# Interface replacements in a minibinder against a bacterial SmtB homolog

## The starting design and its target

The starting design was a helical minibinder of 79 residues, for which no reliable position on the target could be modelled. The target was a bacterial homolog of the transcriptional repressor SmtB.

Target sequence: MAEFDEKRSKTLEEILKKLPKEELLYELAELFKIFGDSSRIRILSLLQKEKLCVSEISTLLNLSQSAISHQLRILRQARLVRYKKIGKEVFYELDDDHIEKIFEQGLEHIQEM

Starting binder sequence: SDEERERAVAELRAQRDRLRRDYEQSSSESQIAWMAKYVLEVSDLVLKHPAFVRSSSIRALTRAPEEAANAVRALEEAQ

Computed backbone of the complex, before any changes:
Amino acid sequence: MAEFDEKRSKTLEEILKKLPKEELLYELAELFKIFGDSSRIRILSLLQKEKLCVSEISTLLNLSQSAISHQLRILRQARLVRYKKIGKEVFYELDDDHIEKIFEQGLEHIQEM
Amino acid sequence: SDEERERAVAELRAQRDRLRRDYEQSSSESQIAWMAKYVLEVSDLVLKHPAFVRSSSIRALTRAPEEAANAVRALEEAQ
Repeated sequence: MAEFDEKRSKTLEEILKKLPKEELLYELAELFKIFGDSSRIRILSLLQKEKLCVSEISTLLNLSQSAISHQLRILRQARLVRYKKIGKEVFYELDDDHIEKIFEQGLEHIQEM
Repeated sequence: SDEERERAVAELRAQRDRLRRDYEQSSSESQIAWMAKYVLEVSDLVLKHPAFVRSSSIRALTRAPEEAANAVRALEEAQ
């Protein structure tokens, strides 16, 4: 009896330590919704390798510049990309800080086991 | 109630099973795939011990594996 009670108590402790806050789960769901579009993933994959302007991304993906600009606006609003002006050109790059922060929060919960 | 919990658990299990299938079929090593793996692990933990999680929390969690499965499929299409 005491061993079963101790095992349940330890199991409860494990669950409580591993559970993220609901807010993190909502953030992950919203982030995954942004990732649920293959064109946005293709843009992110390109930007993982190089900083690129709209015309370069448009050429590489064979999509119109207006379609690329639209997707970049969505990605920027989700804090997944940022831009930098170099001369008269606007170059986009990954903004990894937001994704990395979410990932670190999840890793922290796991490590507390 | 116990009935609300059973419905929430069933829905989470369905979405977790869907995500697991899509995740195991994916060869990607991207951050998207890594976050989907984390969602799988949290879902597995909750489904192992659902009595210790509020029904509302189980329902809230279910959006994460649902959207993660969509993201994993989009990742495969992007390759």

All structures and binding outcomes described here came from computation, and none was measured. Each variant was built on the best design so far, called the parent, and compared with it. Residues of the target are always identified as such, and all others belong to the binder.

## Helices 2 and 3 and their connecting loop

The first variant, W34S/A68V, exchanged a large aromatic residue in helix 2 for a small polar one and enlarged an alanine in helix 3. Neither original residue had contacts that could be assigned. The variant scored below the starting design, which remained the parent. Its placement was also uncertain, so contacts could not explain the decline.

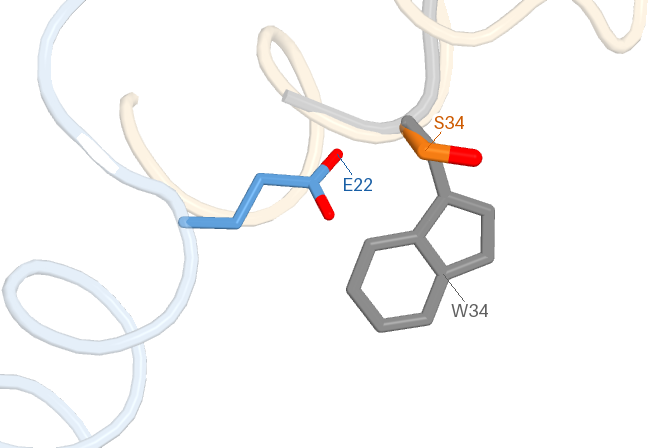
W34S near target E22, with the old binder laid onto the new pose; close-ups show the old side chain in gray, the new one in orange and target residues in blue. Dashes in these pictures mark polar contacts in a single prediction; the text counts only contacts that most of the models share.

F52L/S57R changed a loop residue and a nearby serine in helix 3, again without known prior contacts. Computed binding went up sharply, and the variant became the parent. The binder now had a defined position, with L52 against target L12 and R57 hydrogen-bonded to the backbone of target P20. Arginine reaches much farther than serine and may have supplied an anchor, although the effects of the two replacements were not separated.

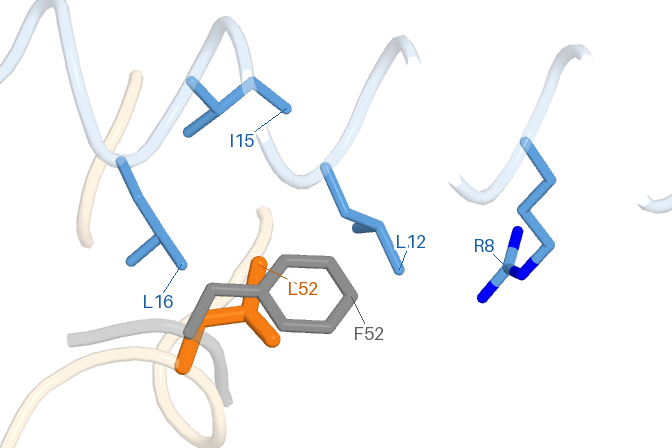
F52L with target R8, L12, I15 and L16.

L52A further shortened the loop side chain that rested on target L12. It was predicted to be advantageous and was carried forward alongside R57. A52 still contacted target L12, which suggests that a methyl group was enough for this hydrophobic contact and was easier to accommodate than leucine.

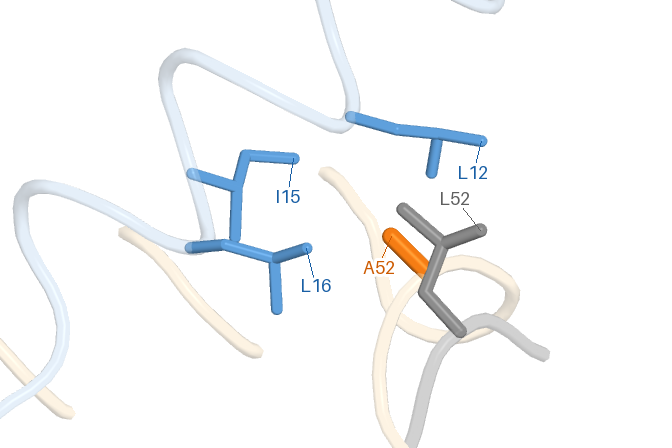
L52A with target L12, I15 and L16.

## Helix contacts near target K18–E22 and F35–I41

In L45Q/A74L, the original leucine lay against target K18 and L19, and the original alanine against target G36 and D37. The pair was expected to reduce affinity greatly. The binder could no longer be placed with confidence. Glutamine may have weakened a hydrophobic contact, or leucine may have crowded a close approach to the target backbone.

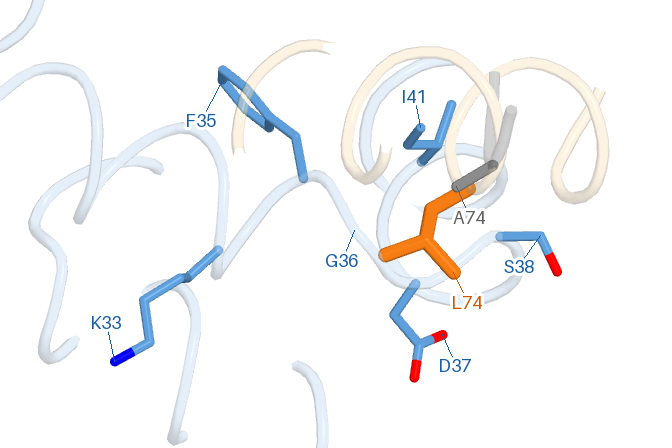
A74L laid onto the parent's pose, near target F35, G36, D37, S38 and I41.

R57E/A74L combined the same enlargement opposite target G36 and D37 with a charge reversal. In the parent, R57 touched target L19 and E22 and hydrogen-bonded to the backbone of target P20. This variant scored far below the parent.

E57 lacked that hydrogen bond and put a negative charge beside target E22, making repulsion a likely contributor. L74 additionally reached target I41, and A64 settled against target A29. However, Y38, E67 and A78 lost their respective contacts with target L24, A29 and S38, consistent with a shift of the binder.

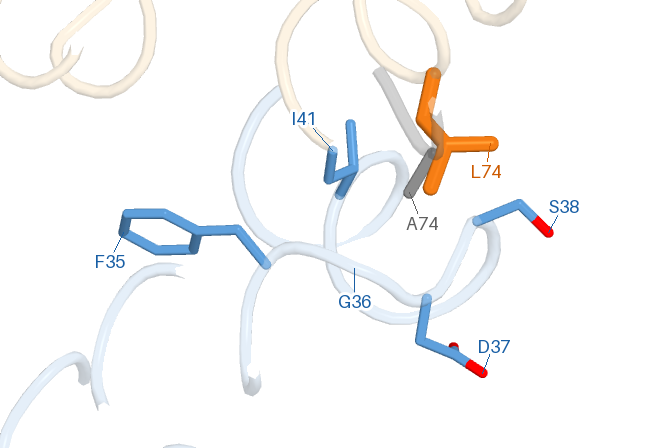
A74L beside the target segment F35–S38 and target I41.

I32P/A64L altered an isoleucine that contacted target F35 and I41 and an alanine that only grazed target L25, A29 and F32. Computed binding fell steeply, and no dependable bound arrangement emerged. Proline lacks the backbone amide hydrogen used in helical hydrogen bonding and could have distorted helix 2. The leucine might also have been too large for the space at position 64.

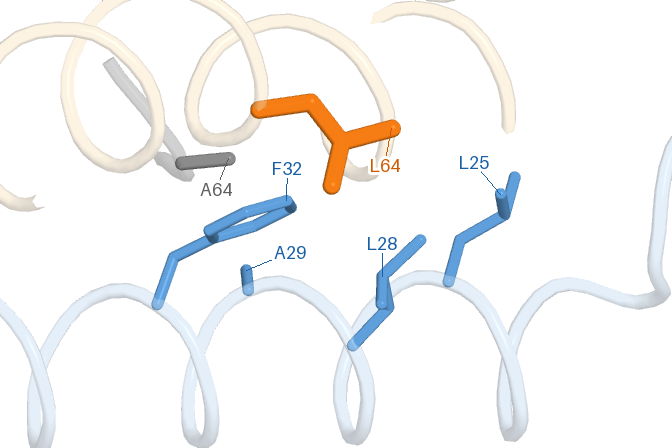
A64L among target L25, L28, A29 and F32.

## The face opposite target L25–F35

E67N/A71R changed neighbouring turns of helix 3, where E67 lay along target A29, F32 and K33 and A71 met target F32 and F35. The combination was predicted to be severely damaging, and its contacts could not be resolved. A long, charged arginine is plausibly a poor match for a site where a methyl group met aromatic residues. Asparagine also shortened the reach of position 67.

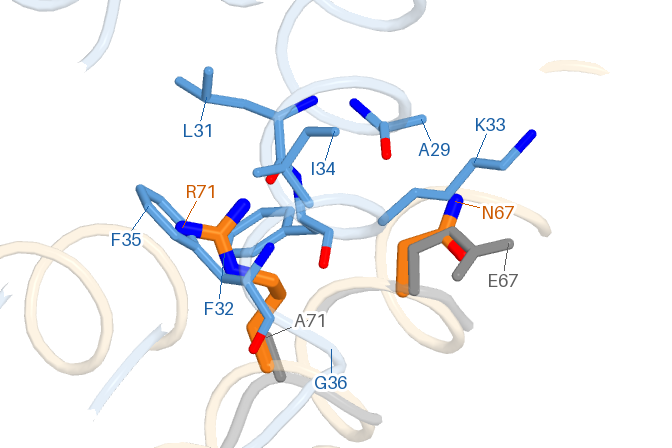
A71R and E67N laid onto the parent's pose, with target A29, F32, K33 and F35.

L61Y/A71R again placed arginine opposite target F32 and F35, this time while replacing the leucine that touched target L25. It scored far below the parent and had no well-defined position. Both variants containing A71R thus fared poorly, casting suspicion on the arginine, but each carried another replacement that could have caused the loss.

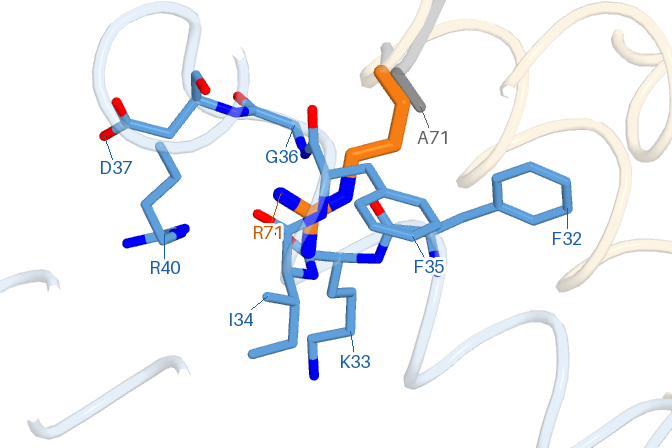
A71R superimposed on the parent's pose, near target F32, K33, F35, G36 and R40.

A36E/R63F introduced a charge where A36 lightly brushed target F32 and removed one where R63 contacted target A29. A large reduction in affinity was expected. No reliable complex was obtained, leaving the cause uncertain. A carboxylate near a hydrophobic surface could be costly, as could losing a positive charge near the acidic target E30.

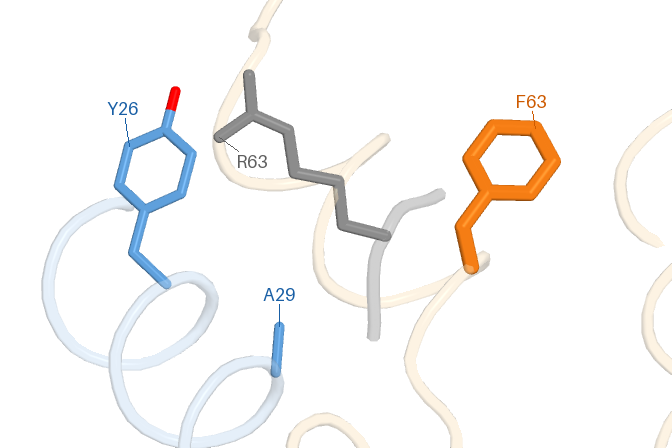
R63F laid onto the parent's pose, beside target Y26 and A29.

In A60Y/E67L, the original alanine rested on target Y26 and the glutamate on target A29, F32 and K33. The pair was predicted to be tolerated, with essentially no change in binding, and the parent was retained. L67 kept the glutamate's partners, whereas Y60 only skimmed target E22, and W34 lost contact with target L107. Packing at position 67 may therefore matter more than charge, although opposing effects of the two replacements could have cancelled.

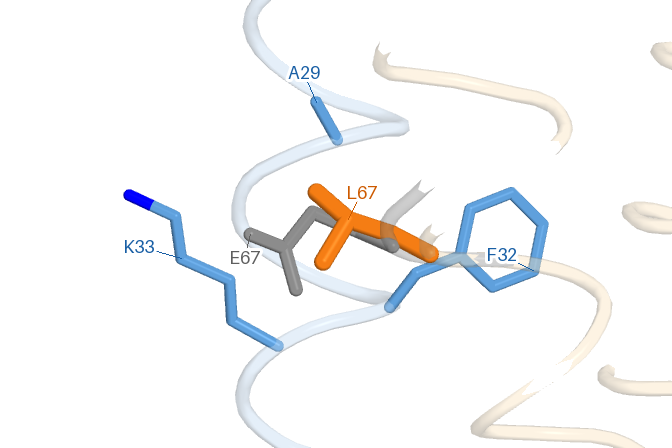
E67L with target A29, F32 and K33.

## Helix 2 and the C-terminal end of helix 3

V46W placed a bulky indole in helix 2, where valine made only marginal contact with target L19. Computed binding went down. W46 did engage target L19 more fully, but Y38 lost contact with target L24, and R57 lost its hydrogen bond to the backbone of target P20. The added bulk appeared to improve one local contact by displacing others.

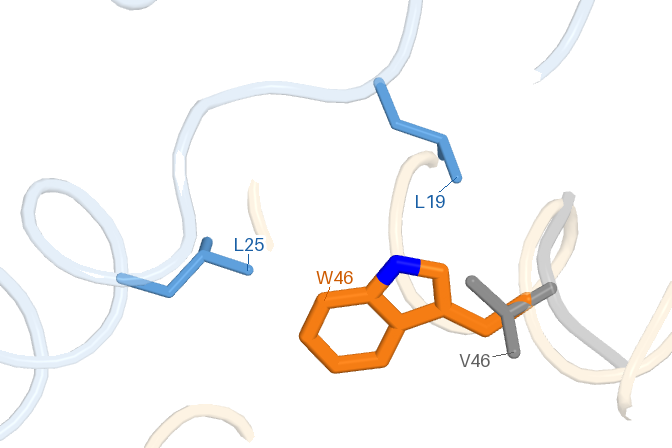
V46W with target L19 and L25.

W34L/A78E replaced a tryptophan lying against target F103 and L107 and an alanine nestled among target S38, I41 and R42. The variant scored far below the parent and could not be positioned reliably. Any attraction between the new glutamate and target R42 was evidently insufficient. Lost aromatic surface at position 34 and crowding at position 78 were both possible causes.

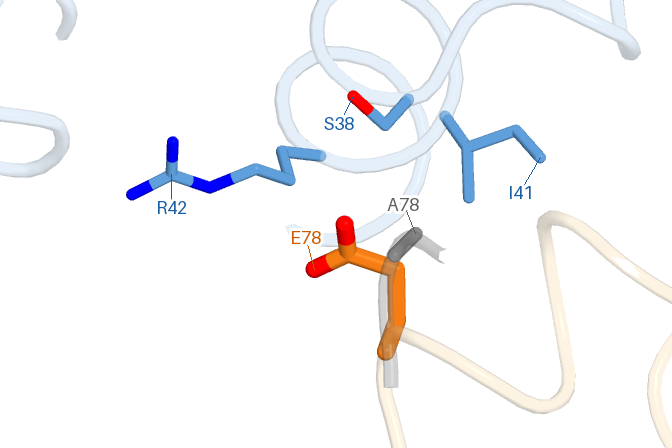
A78E with target S38, I41 and R42.

M35I/A74V introduced two β-branched side chains. M35 had extended across target L28, L31, F32, F35 and F103, while A74 faced target G36 and D37. The replacements were expected to reduce affinity substantially.

I35 retained only target F32 and F103, suggesting that it could not follow the hydrophobic surface as the longer, flexible methionine did. V74 added contacts with target S38 and I41, but A78 lost target S38 and W34 lost target L107. As with leucine at position 74, extra local contact came with losses elsewhere.

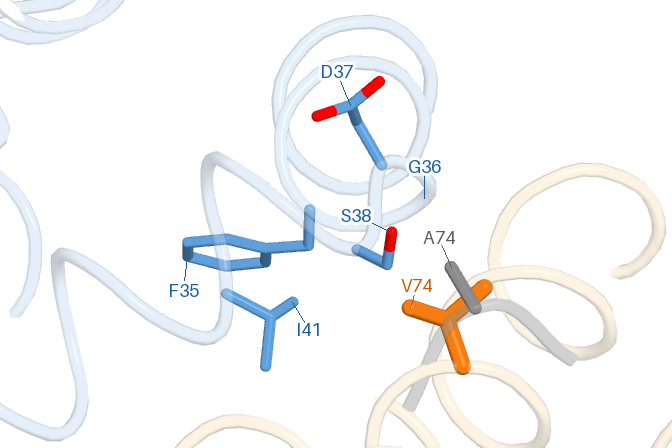
A74V with target F35, G36, D37, S38 and I41.

M35V/V42A shortened the same broadly contacting methionine together with the valine that rested on target P20. This was predicted to be highly damaging, and the model gave no trustworthy placement. Both replacements removed hydrophobic surface. The result was consistent with a need for reach at position 35, without isolating it.

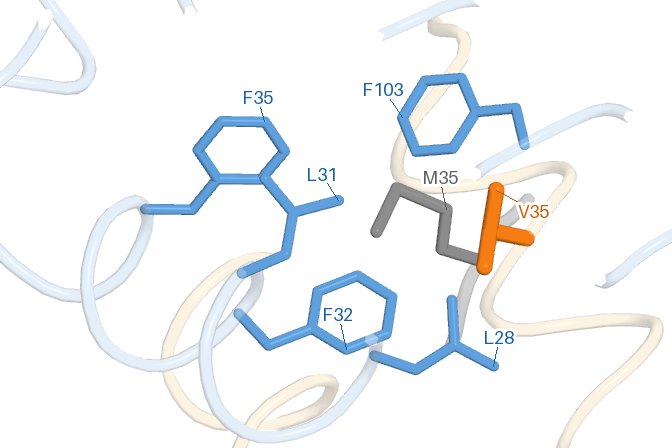
M35V among target L28, L31, F32, F35 and F103.

L75V/A78L trimmed the leucine touching target I41 and enlarged the alanine beside target S38, I41 and R42. Computed binding dropped markedly, with no settled arrangement of the two chains. Both charged and hydrophobic enlargements of A78 had now accompanied large losses. Limited space there would explain both results, though the accompanying replacements could also have been responsible.

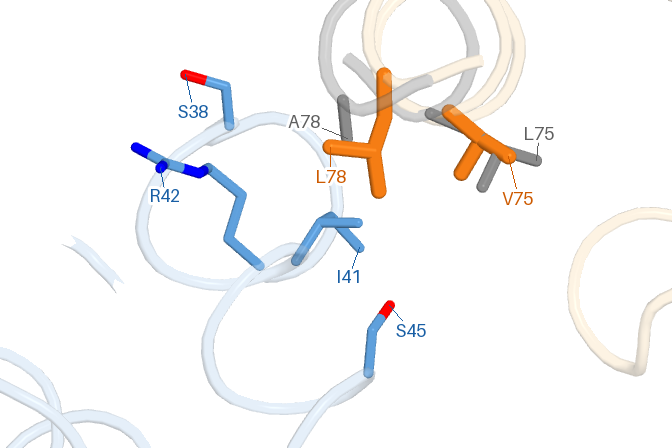
A78L and L75V with target S38, I41, R42 and S45.

## The middle of helix 3, the loop and helix 2

E67D removed a single methylene from the side chain that contacted target A29, F32 and K33, preserving its charge. It scored far below the parent, and the binder's position became uncertain. Because this replacement stood alone, it showed that negative charge was not sufficient at position 67. Together with the tolerated leucine variant and the damaging asparagine variant, it suggested that the site needs enough nonpolar side-chain surface to lie against the target helix.

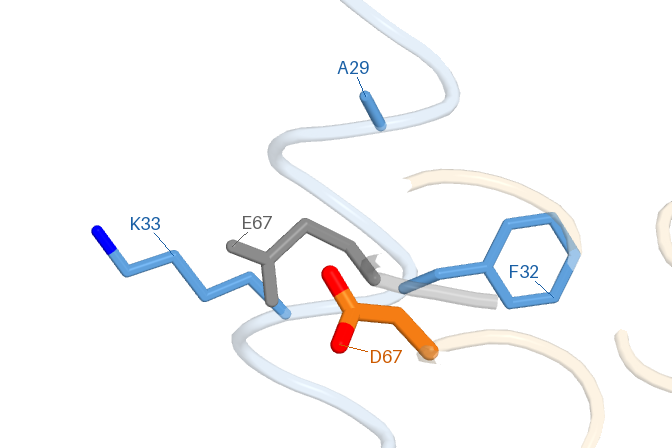
E67D with target A29, F32 and K33.

A52G/L61R removed the methyl group touching target L12 and put a charged residue in place of the leucine on target L25. Affinity was expected to fall greatly. No contacts could be assigned with confidence. Glycine may have loosened the loop and given up its hydrophobic contact, while arginine may have been poorly suited to a nonpolar partner.

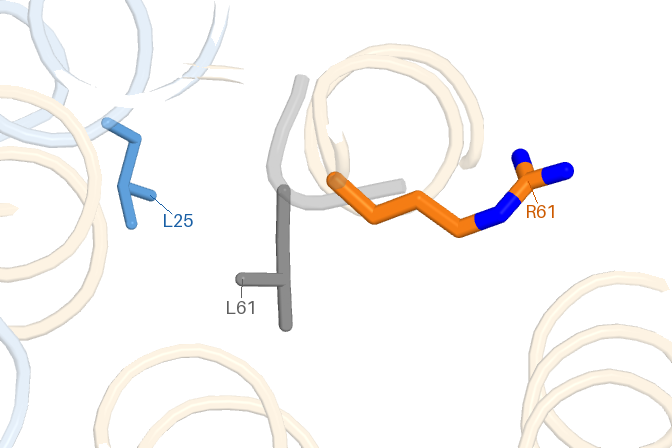
L61R laid onto the parent's pose, beside target L25.

W34Y/A68I reduced the aromatic side chain against target F103 and L107 and enlarged the alanine against target F32. The pair was predicted to be strongly damaging, and a clear binding position was lost. Isoleucine may have held helix 3 away from the target, and tyrosine may have covered less hydrophobic surface than tryptophan. The earlier W34S/A68V result pointed in the same direction, but likewise did not separate the two positions.

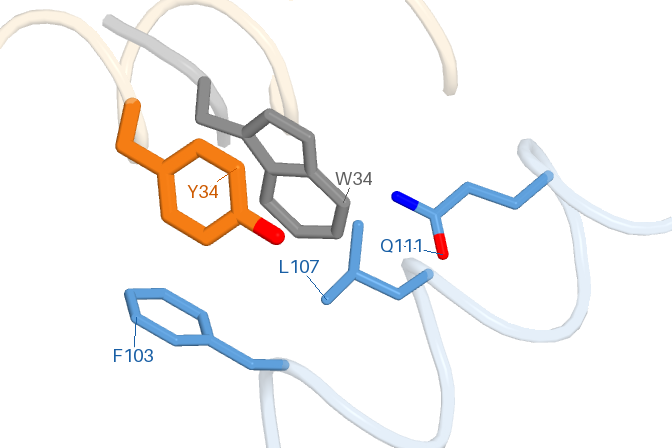
W34Y with target F103, L107 and Q111.

V42L/R54P lengthened the helix 2 side chain on target P20 and replaced a loop arginine that had no persistent target contact. Computed binding went up, and this variant became the parent.

L42 now spanned target L19 and P20, while P54 still had no steady partner. V46 gained firmer contact with target L19, and both S56 and the backbone of R57 formed hydrogen bonds to target E22. Meanwhile, W34, Y38 and A71 lost their respective contacts with target L107, L24 and F32. Leucine may have filled the space beside the target loop better, and proline may have stiffened the approach to helix 3, but their contributions could not be distinguished.

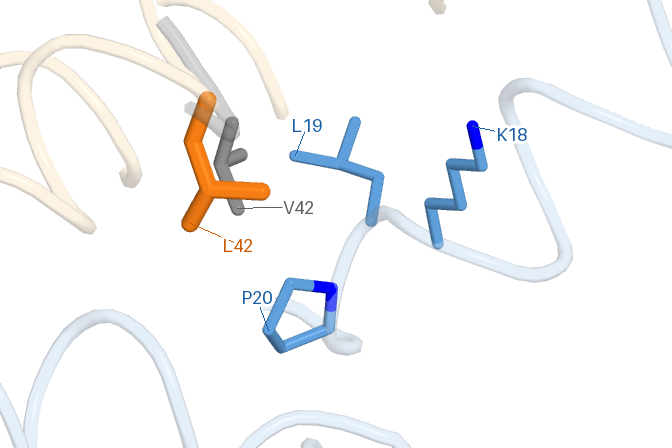
V42L with target K18, L19 and P20.

## The complete interface

The best design overall carried V42L/F52A/R54P/S57R relative to the start. It scored far above the starting design, and its interface was predicted with confidence.

Final binder sequence: SDEERERAVAELRAQRDRLRRDYEQSSSESQIAWMAKYVLELSDLVLKHPAAVPSSRIRALTRAPEEAANAVRALEEAQ

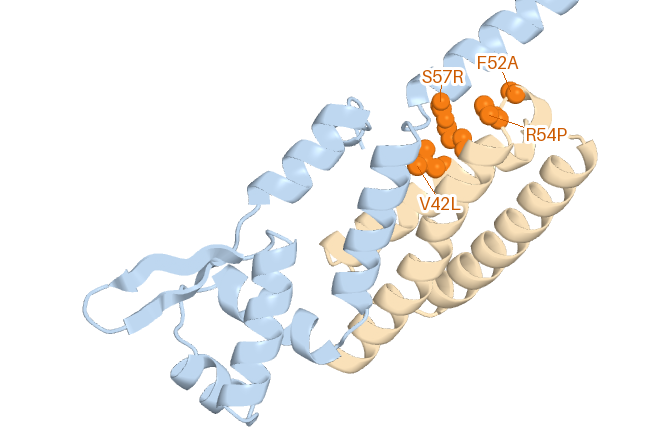
The whole final complex, with the target in pale blue, the binder in pale orange and side chains that differ from the start as orange spheres.

The predictions favored a binder with an extended hydrophobic face on helix 2. In the best design, the long, flexible M35 reached target L31, F32, F35 and F103, flanked by the aliphatic I32 and V39. The aromatic W34 and Y38 together covered target F103, L107 and I110. Farther along, the medium-sized aliphatic residues L42, L45 and V46 met the target surface formed by I15, K18, L19 and P20.

Around the loop, the predictions favored alanine over leucine at position 52, facing target L12, and accommodated proline at position 54. S56 and the backbone of R57 supplied hydrogen bonds to target E22, while R57 also lay against target L19 and L25. Along helix 3, the favored arrangement had L61 on target L25, a salt bridge from R63 to target E30, and a side chain with the nonpolar reach of glutamate or leucine at position 67. Alanines remained at positions 64, 68, 71, 74 and 78, where the helix ran close to the target.

The clearest replacements to avoid, each tested alone, were aspartate at position 67 and tryptophan at position 46. Paired replacements also argued, less directly, against a negative charge at position 57, shorter branched residues at 35, smaller residues at 34, proline at 32, polar residues at 45 or 61, and enlargement of those helix 3 alanines. Overall, the predictions favored hydrophobic reach from helix 2, small side chains where helix 3 approached closely, and hydrogen-bond donors facing target E22.